Scientist: The target is the N-terminal Ras-GEF domain of human Ral guanine nucleotide dissociation stimulator: KVRTVKAGTLEKLVEHLVPAFQGSDLSYVTIFLCTYRAFTTTQQVLDLLFKRYGRCDALTASSRYGCILPYSDEDGGPQDQLKNAISSILGTWLDQYSEDFCQPPDFPCLKQLVAYVQLNMPGSDLERRAHLLLAQLE

The starting nanobody, numbered sequentially, is: EVQLVESGGRLVRTGGSLRLSCAASGSTFSIEAYGWFRQAPGKEREVVALINAREGLTWHADFVKGRFTISRDNAKNTVYLQMNSLKPEDTAVYYCAAFERRDRAVYWGQGTQVTVSS

The two are predicted to dock like this:
């Protein structure tokens, strides 16, 4: 049985994860990860997060915050800061609640995570950890 | 198994105050968070406020910020919602939820009716 909040409200709650982390409001991230399953699913959170903070072209990036460009900037630049925030949120989620990604038999949430980090954060620790978990489950 | 019993809902006038209580019983030691939700007739249930059981960290929805405060008495396993400056649009059934860490289950109470009159 699905227990939902209004779609626009859910989208804002998920999109706030990155600004909350960047502003050192770690209580928001912690509370969200503890409680989101009362009003949405892991799949819906990932869909919204990756839609908002997904890959974009340079034209789109000039018009909105949080878009991941297809090329790297220098260390400590806006793209690096964005990737670090997303990686930290996803890493915390994987550390504290890895079972949320483990929906048998085909693990669609974990596969979505692996695909996202392979595209946007190749070579990262998060990619390695997500791959290892998937390999252990299959 | 966790049981939640809400209380304190009643009729109040616009501008009034009310405190809701949610008593938790049963296997509560692994509950990691509690929350208050509300549902008005013909509308979807919406999150009002959340509290982390271990650290006491709180979150409140924008539409209640500054007016409602979630709190918890750890000794009594009771969660509260202090509701101030009530408006007719706050009229709803208010539900308590508990978030189980071990199985990630969510437990719900039966709800308590709050009615705010002009």

Colleague: All structures and effects of edits here are inferred from computed predictions, not measured.

Scientist: The first candidate changes the binder's leucine 57 to proline and arginine 101 to lysine. What happens?

Colleague: Leu57 in CDR2 rests against target Ser27 and Ile31. Arg101 in CDR3 hydrogen-bonds to the target's Gln96 backbone, lies against Tyr97 and forms a salt bridge with Glu99. Computed binding goes down sharply, and no reliable pose emerges. Proline may distort CDR2, but this pair cannot separate the two effects.

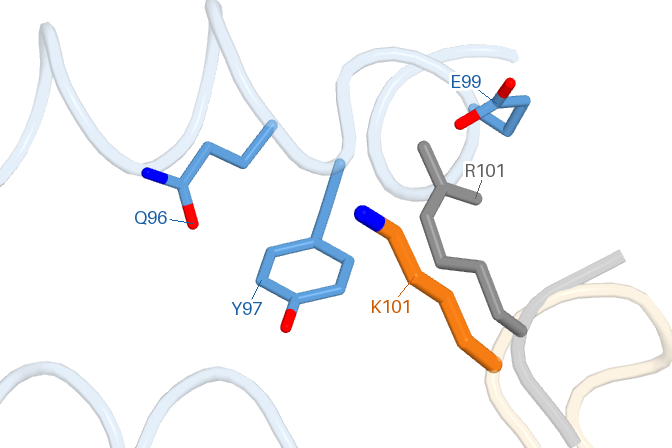
Arginine 101 to lysine beside target Gln96, Tyr97 and Glu99, with the old side chain gray, the new one orange and target residues blue. The close-ups each come from a single predicted structure, whose polar contacts are dashed; a bond that most other predictions lack is treated as absent in the text.

Scientist: What about arginine 101 to isoleucine with arginine 104 to glycine?

Colleague: Arg104 shares target Tyr97 and Glu99 with Arg101. It also pairs with Asp100, hydrogen-bonds to the Leu33 backbone and contacts Arg37 despite their like charges. The predicted loss is large, and the binder's placement becomes uncertain. Both salt bridges are necessarily gone, and glycine may also loosen the loop.

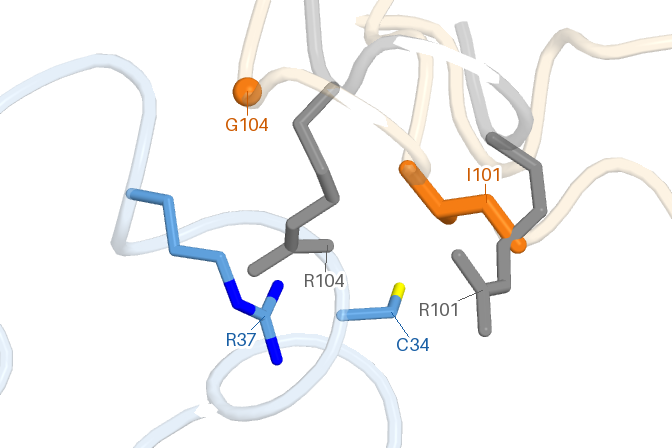
Arginine 101 to isoleucine and arginine 104 to glycine near target Cys34 and Arg37, with the old binder laid onto the new pose.

Scientist: And the binder's phenylalanine 99 to glutamate?

Colleague: This CDR3 ring sits against target Thr35, Arg37 and Ala38. Predicted affinity falls steeply, leaving no trustworthy contacts to inspect. Burying a charge in place of the ring probably costs more than any attraction to Arg37 repays.

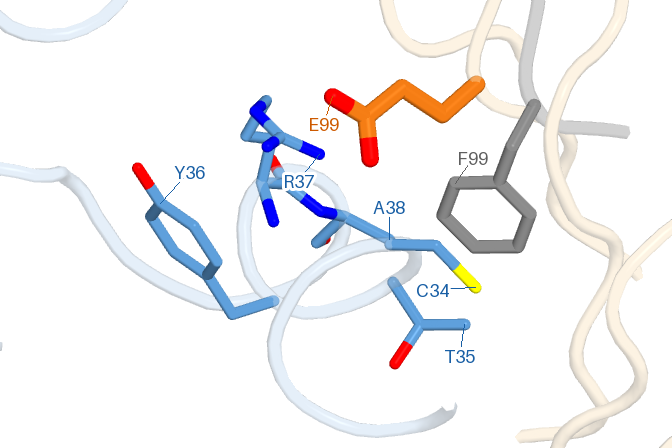
Phenylalanine 99 to glutamate, with target Cys34, Thr35, Tyr36, Arg37 and Ala38.

Scientist: How does glutamate 32 to isoleucine fare?

Colleague: Glu32 in CDR1 touches target Cys34 and Tyr97, hydrogen-bonds to that tyrosine and forms a salt bridge with Arg37. The candidate comes out far behind in the prediction. Its pose is unresolved, but isoleucine's side chain can make neither polar interaction, which is a likely reason.

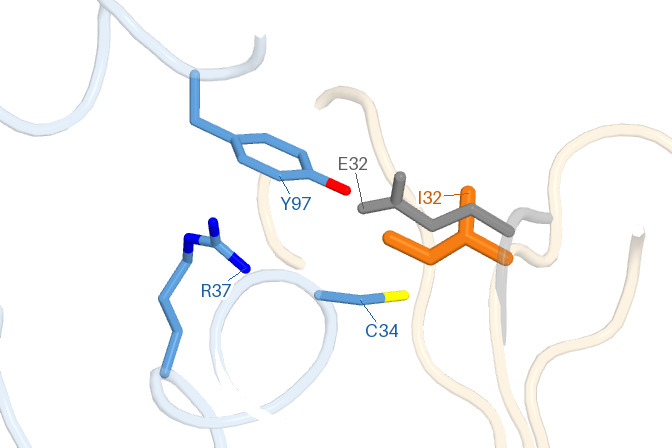
Glutamate 32 to isoleucine, with target Cys34, Arg37 and Tyr97.

Scientist: What do asparagine 52 to leucine and glutamate 55 to aspartate do together?

Colleague: Both are in CDR2. Asn52 only grazes target Thr30, Ile31 and Cys34, and Glu55 has no lasting contact. Computed binding goes up, so both edits enter the baseline. Leu52 settles against those same residues, while Asp55 still has no regular partner. Elsewhere, framework Arg45 is no longer close to the like-charged target Arg3. Better nonpolar packing by leucine is plausible, though neither edit is tested alone.

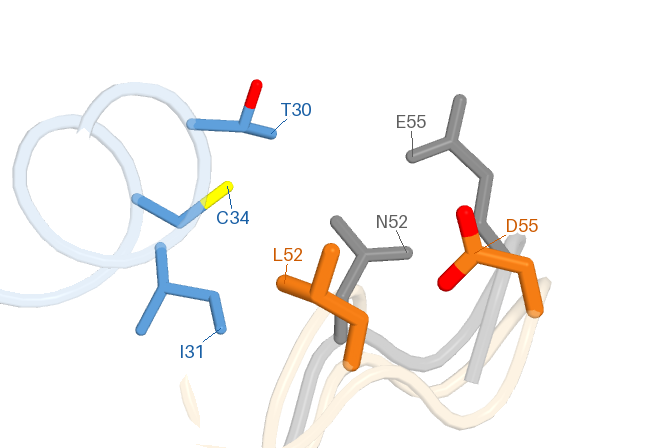
Asparagine 52 to leucine and glutamate 55 to aspartate, with target Thr30, Ile31 and Cys34.

Scientist: From that baseline, what about leucine 52 to serine and valine 106 to threonine?

Colleague: Leu52 covers the patch just described, and Val106 in CDR3 lies against target Arg37 and Ala38. The pair is predicted to diminish binding greatly. Ser52 keeps only Ile31, Thr106 has no consistent contact, and binder Glu32 loses target Tyr97. New contacts, including a hydrogen bond from binder Asp55 to target Ser27, suggest a shifted pose. Either polar replacement could be weakening the packing.

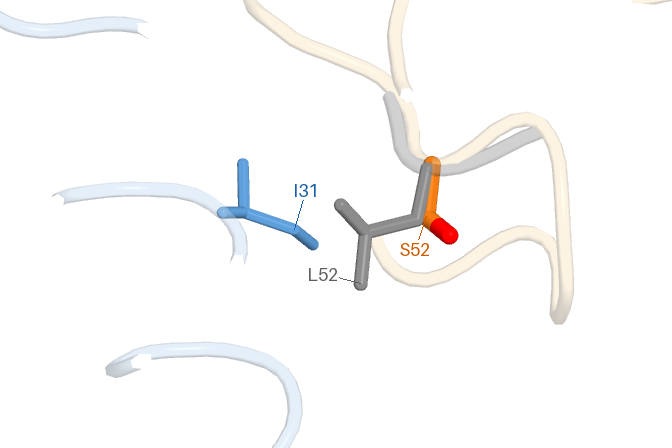
Leucine 52 to serine near target Ile31, with the old binder laid onto the new pose.

Scientist: What does arginine 101 to lysine do by itself?

Colleague: Arg101 still engages target Gln96, Tyr97 and Glu99. Predicted affinity is about unchanged, and the baseline stays. Lysine merely brushes Gln96 and Glu99, so the salt bridge seems dispensable. This also points toward proline as the trouble in the first candidate, although the baseline differs.

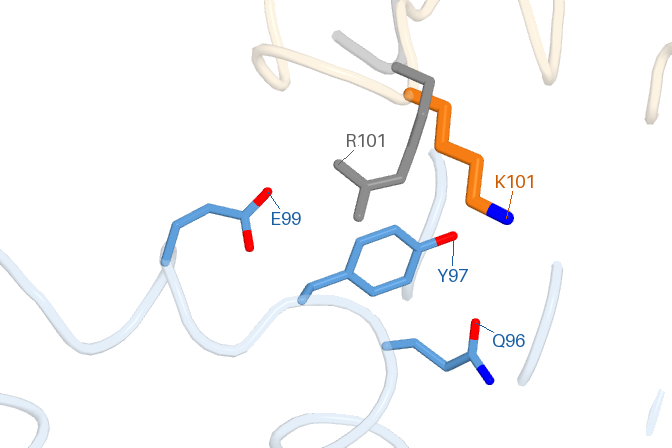
Arginine 101 to lysine, with target Gln96, Tyr97 and Glu99.

Scientist: And leucine 50 to histidine?

Colleague: Leu50 in CDR2 contacts target Ile31 and Thr35. There is a predicted gain, and His50 joins the baseline. It keeps both contacts and adds a hydrogen bond to Thr35, while framework Val47 meets target Phe39 and Arg45 returns beside target Arg3. A ring with polar atoms may suit a patch offering both hydrocarbon and a hydroxyl.

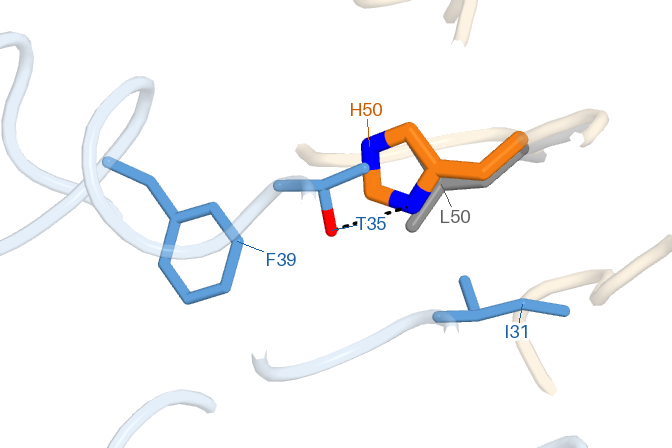
Leucine 50 to histidine, with target Ile31, Thr35 and Phe39.

Scientist: With His50 in place, how does arginine 101 to lysine compare?

Colleague: The arginine has the same target partners, Gln96, Tyr97 and Glu99. Computed binding holds roughly level, so the edit is not kept. Lysine hydrogen-bonds to Gln96, and the backbone of binder Ala105 gains a hydrogen bond to target Arg37, perhaps offsetting the lost contacts.

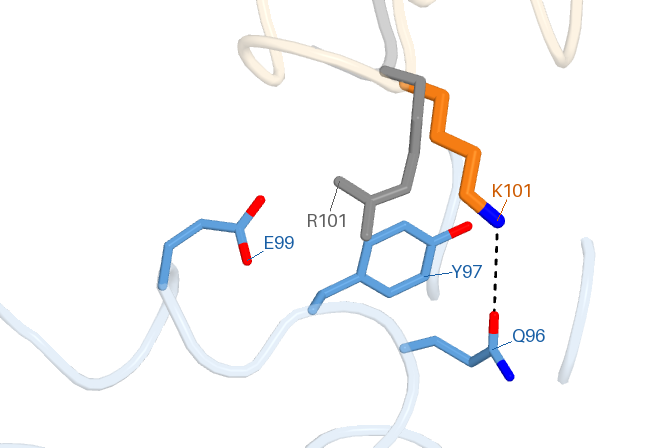
Arginine 101 to lysine beside target Gln96, Tyr97 and Glu99.

Scientist: What about arginine 101 to tyrosine?

Colleague: This replaces the charged chain reaching target Gln96, Tyr97 and Glu99 with a neutral ring. Predicted affinity falls a long way, and there is no dependable pose. Since lysine is tolerated, the site may need flexibility, positive charge or both.

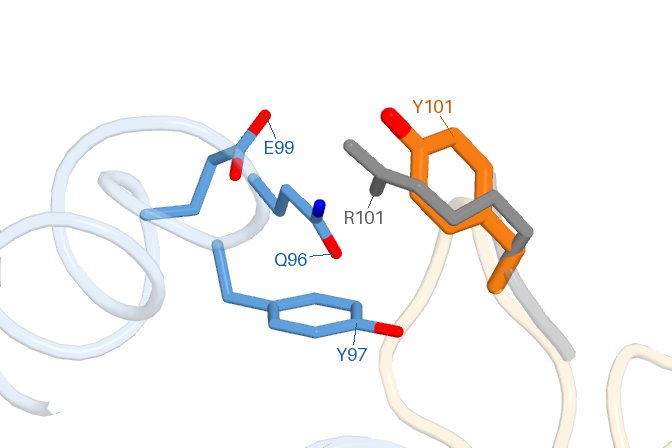
Arginine 101 to tyrosine, with target Gln96, Tyr97 and Glu99.

Scientist: How about leucine 57 to serine?

Colleague: In this baseline Leu57 leans only on target Ser27. The candidate comes out slightly ahead in the prediction and becomes the baseline. Ser57 hydrogen-bonds to Ser27, and binder Leu52 regains a contact with target Thr30 that had slipped away. A small hydroxyl probably matches this polar neighbor a little better than leucine does.

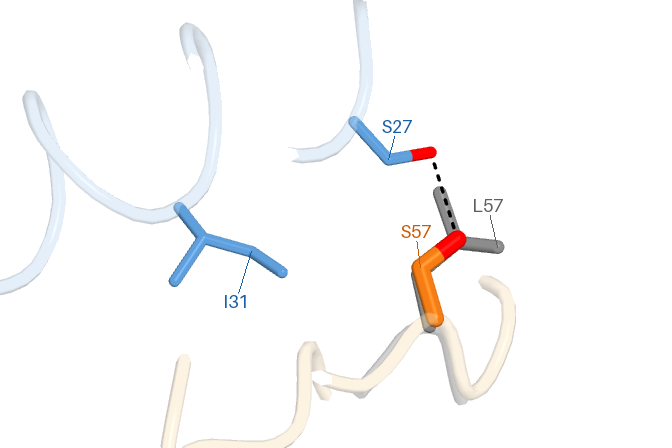
Leucine 57 to serine, with target Ser27 and Ile31.

Scientist: What follows from arginine 104 to leucine?

Colleague: Arg104 bonds to the target's Leu33 backbone and Asp100, and lies along Arg37, Tyr97 and Glu99. The prediction is essentially a tie, so arginine stays. Leucine keeps that packing without the polar bonds. Either packing matters most here, or relief of the repulsion from Arg37 balances what is lost.

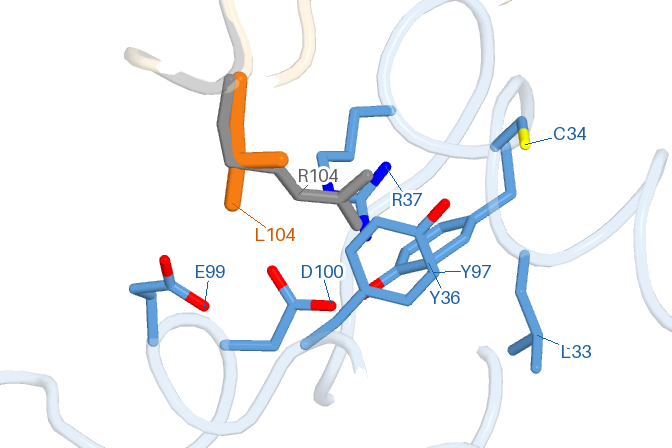
Arginine 104 to leucine, with target residues including Leu33, Arg37, Tyr97, Glu99 and Asp100.

Scientist: And arginine 101 to lysine combined with valine 106 to threonine?

Colleague: Arg101 contacts target Gln96, Tyr97 and Glu99, while Val106 covers Arg37 and Ala38. Computed binding goes down. Lys101 still reaches Gln96 and Tyr97, but Thr106 hardly meets its partners, and framework Trp108 loses target Arg3. Lysine alone is neutral on earlier baselines, so suspicion falls on threonine, which puts a hydroxyl where valine has a methyl.

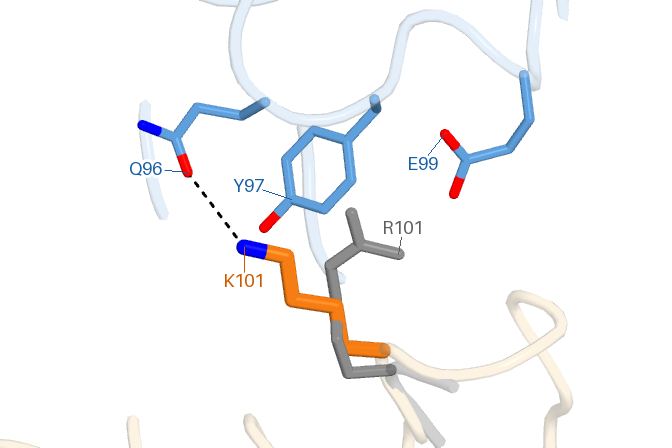
Arginine 101 to lysine near target Gln96, Tyr97 and Glu99.

Scientist: What happens with valine 106 to aspartate?

Colleague: Valine provides a nonpolar surface against target Arg37 and Ala38. This edit brings a large predicted loss, with no convincing placement of the binder. As at binder position 99, a nearby arginine apparently does not make a packing site suitable for an acid.

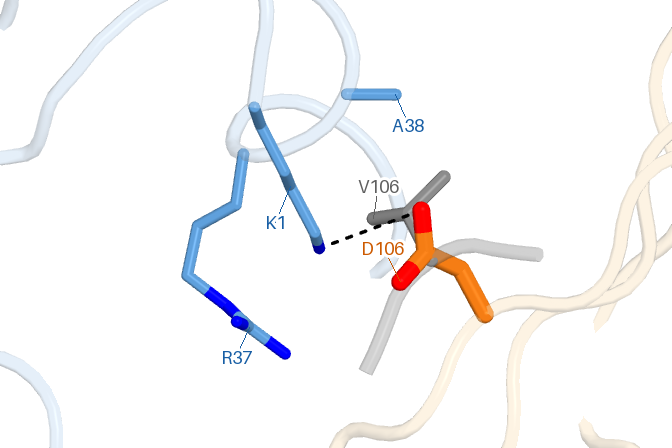
Valine 106 to aspartate, with target Lys1, Arg37 and Ala38.

Scientist: How does arginine 101 to lysine alone fare on the Ser57 baseline?

Colleague: Arg101 again starts against target Gln96, Tyr97 and Glu99. Predicted affinity scarcely moves, and the baseline stands. Lysine only skims Gln96 and Tyr97. Binder Trp108 loses target Arg3 here too, so the loss with the lysine and threonine pair more likely comes from poor packing by Thr106.

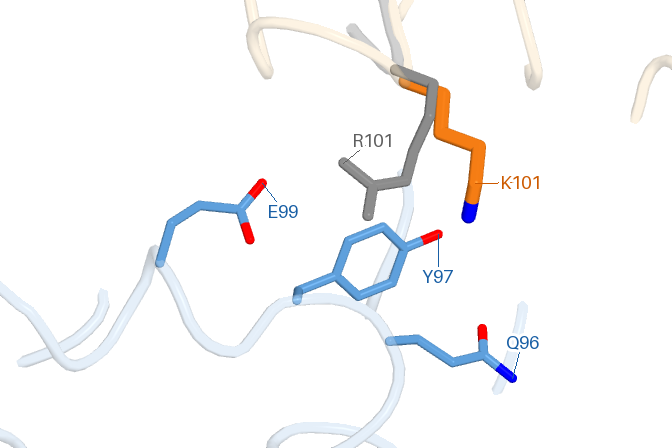
Arginine 101 to lysine alongside target Gln96, Tyr97 and Glu99.

Scientist: What about histidine 50 to glutamine with valine 106 to leucine?

Colleague: His50 rests on target Ile31 and Thr35, and Val106 on Arg37 and Ala38. The candidate comes out about even in the prediction, and neither edit is kept. Gln50 preserves the packing and hydrogen-bonds to Thr35, Leu106 retains Ala38, and framework contacts rearrange along the target's N-terminal loop. Each replacement seems to conserve the useful chemistry, though opposing effects could be cancelling.

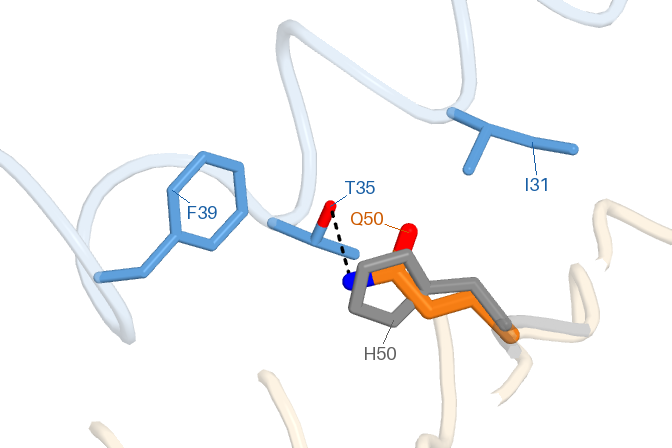
Histidine 50 to glutamine, with target Ile31, Thr35 and Phe39.

Scientist: Which design is best overall?

Colleague: The one carrying leucine 50 to histidine, asparagine 52 to leucine, glutamate 55 to aspartate and leucine 57 to serine. It comes out far ahead of the start in the prediction, with a confidently modelled interface.

Its sequence is: EVQLVESGGRLVRTGGSLRLSCAASGSTFSIEAYGWFRQAPGKEREVVAHILARDGSTWHADFVKGRFTISRDNAKNTVYLQMNSLKPEDTAVYYCAAFERRDRAVYWGQGTQVTVSS

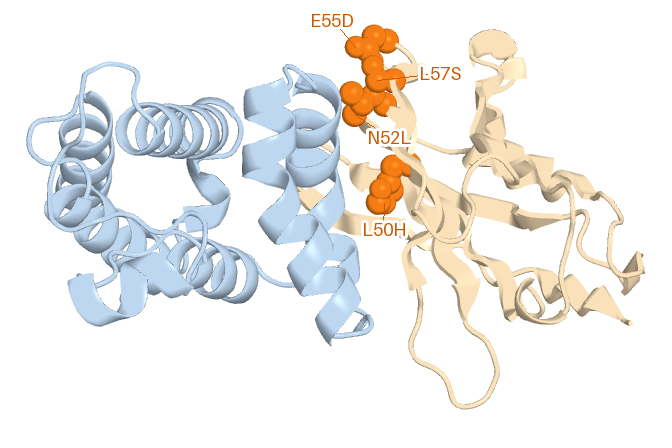
The whole final complex, with the target pale blue, the binder pale orange and side chains that differ from the start as orange spheres.

Scientist: So what does this target want from a binder?

Colleague: The predictions favor nonpolar packing along the target's helical stretch from Thr30 to Ala38, supplied by binder Leu52, Phe99 and Val106. Binder Phe37, Val47, Trp59 and Trp108 add modelled packing, but no edit tests them.

They also favor polar groups where the target offers a partner: binder Glu32 by target Tyr97 and, slightly, Ser57 by target Ser27. Histidine, or perhaps glutamine, suits position 50 beside target Thr35, although the histidine's hydrogen bond does not persist in the final model. Binder position 101 does best with a long, flexible, positive side chain, either arginine or lysine, while 104 accepts arginine or leucine.

The predictions argue against acids at binder positions 99 and 106, isoleucine at 32, tyrosine at 101 and probably threonine at 106. Proline at 57, serine at 52, isoleucine at 101 and glycine at 104 are also suspect, though each appears only alongside another edit.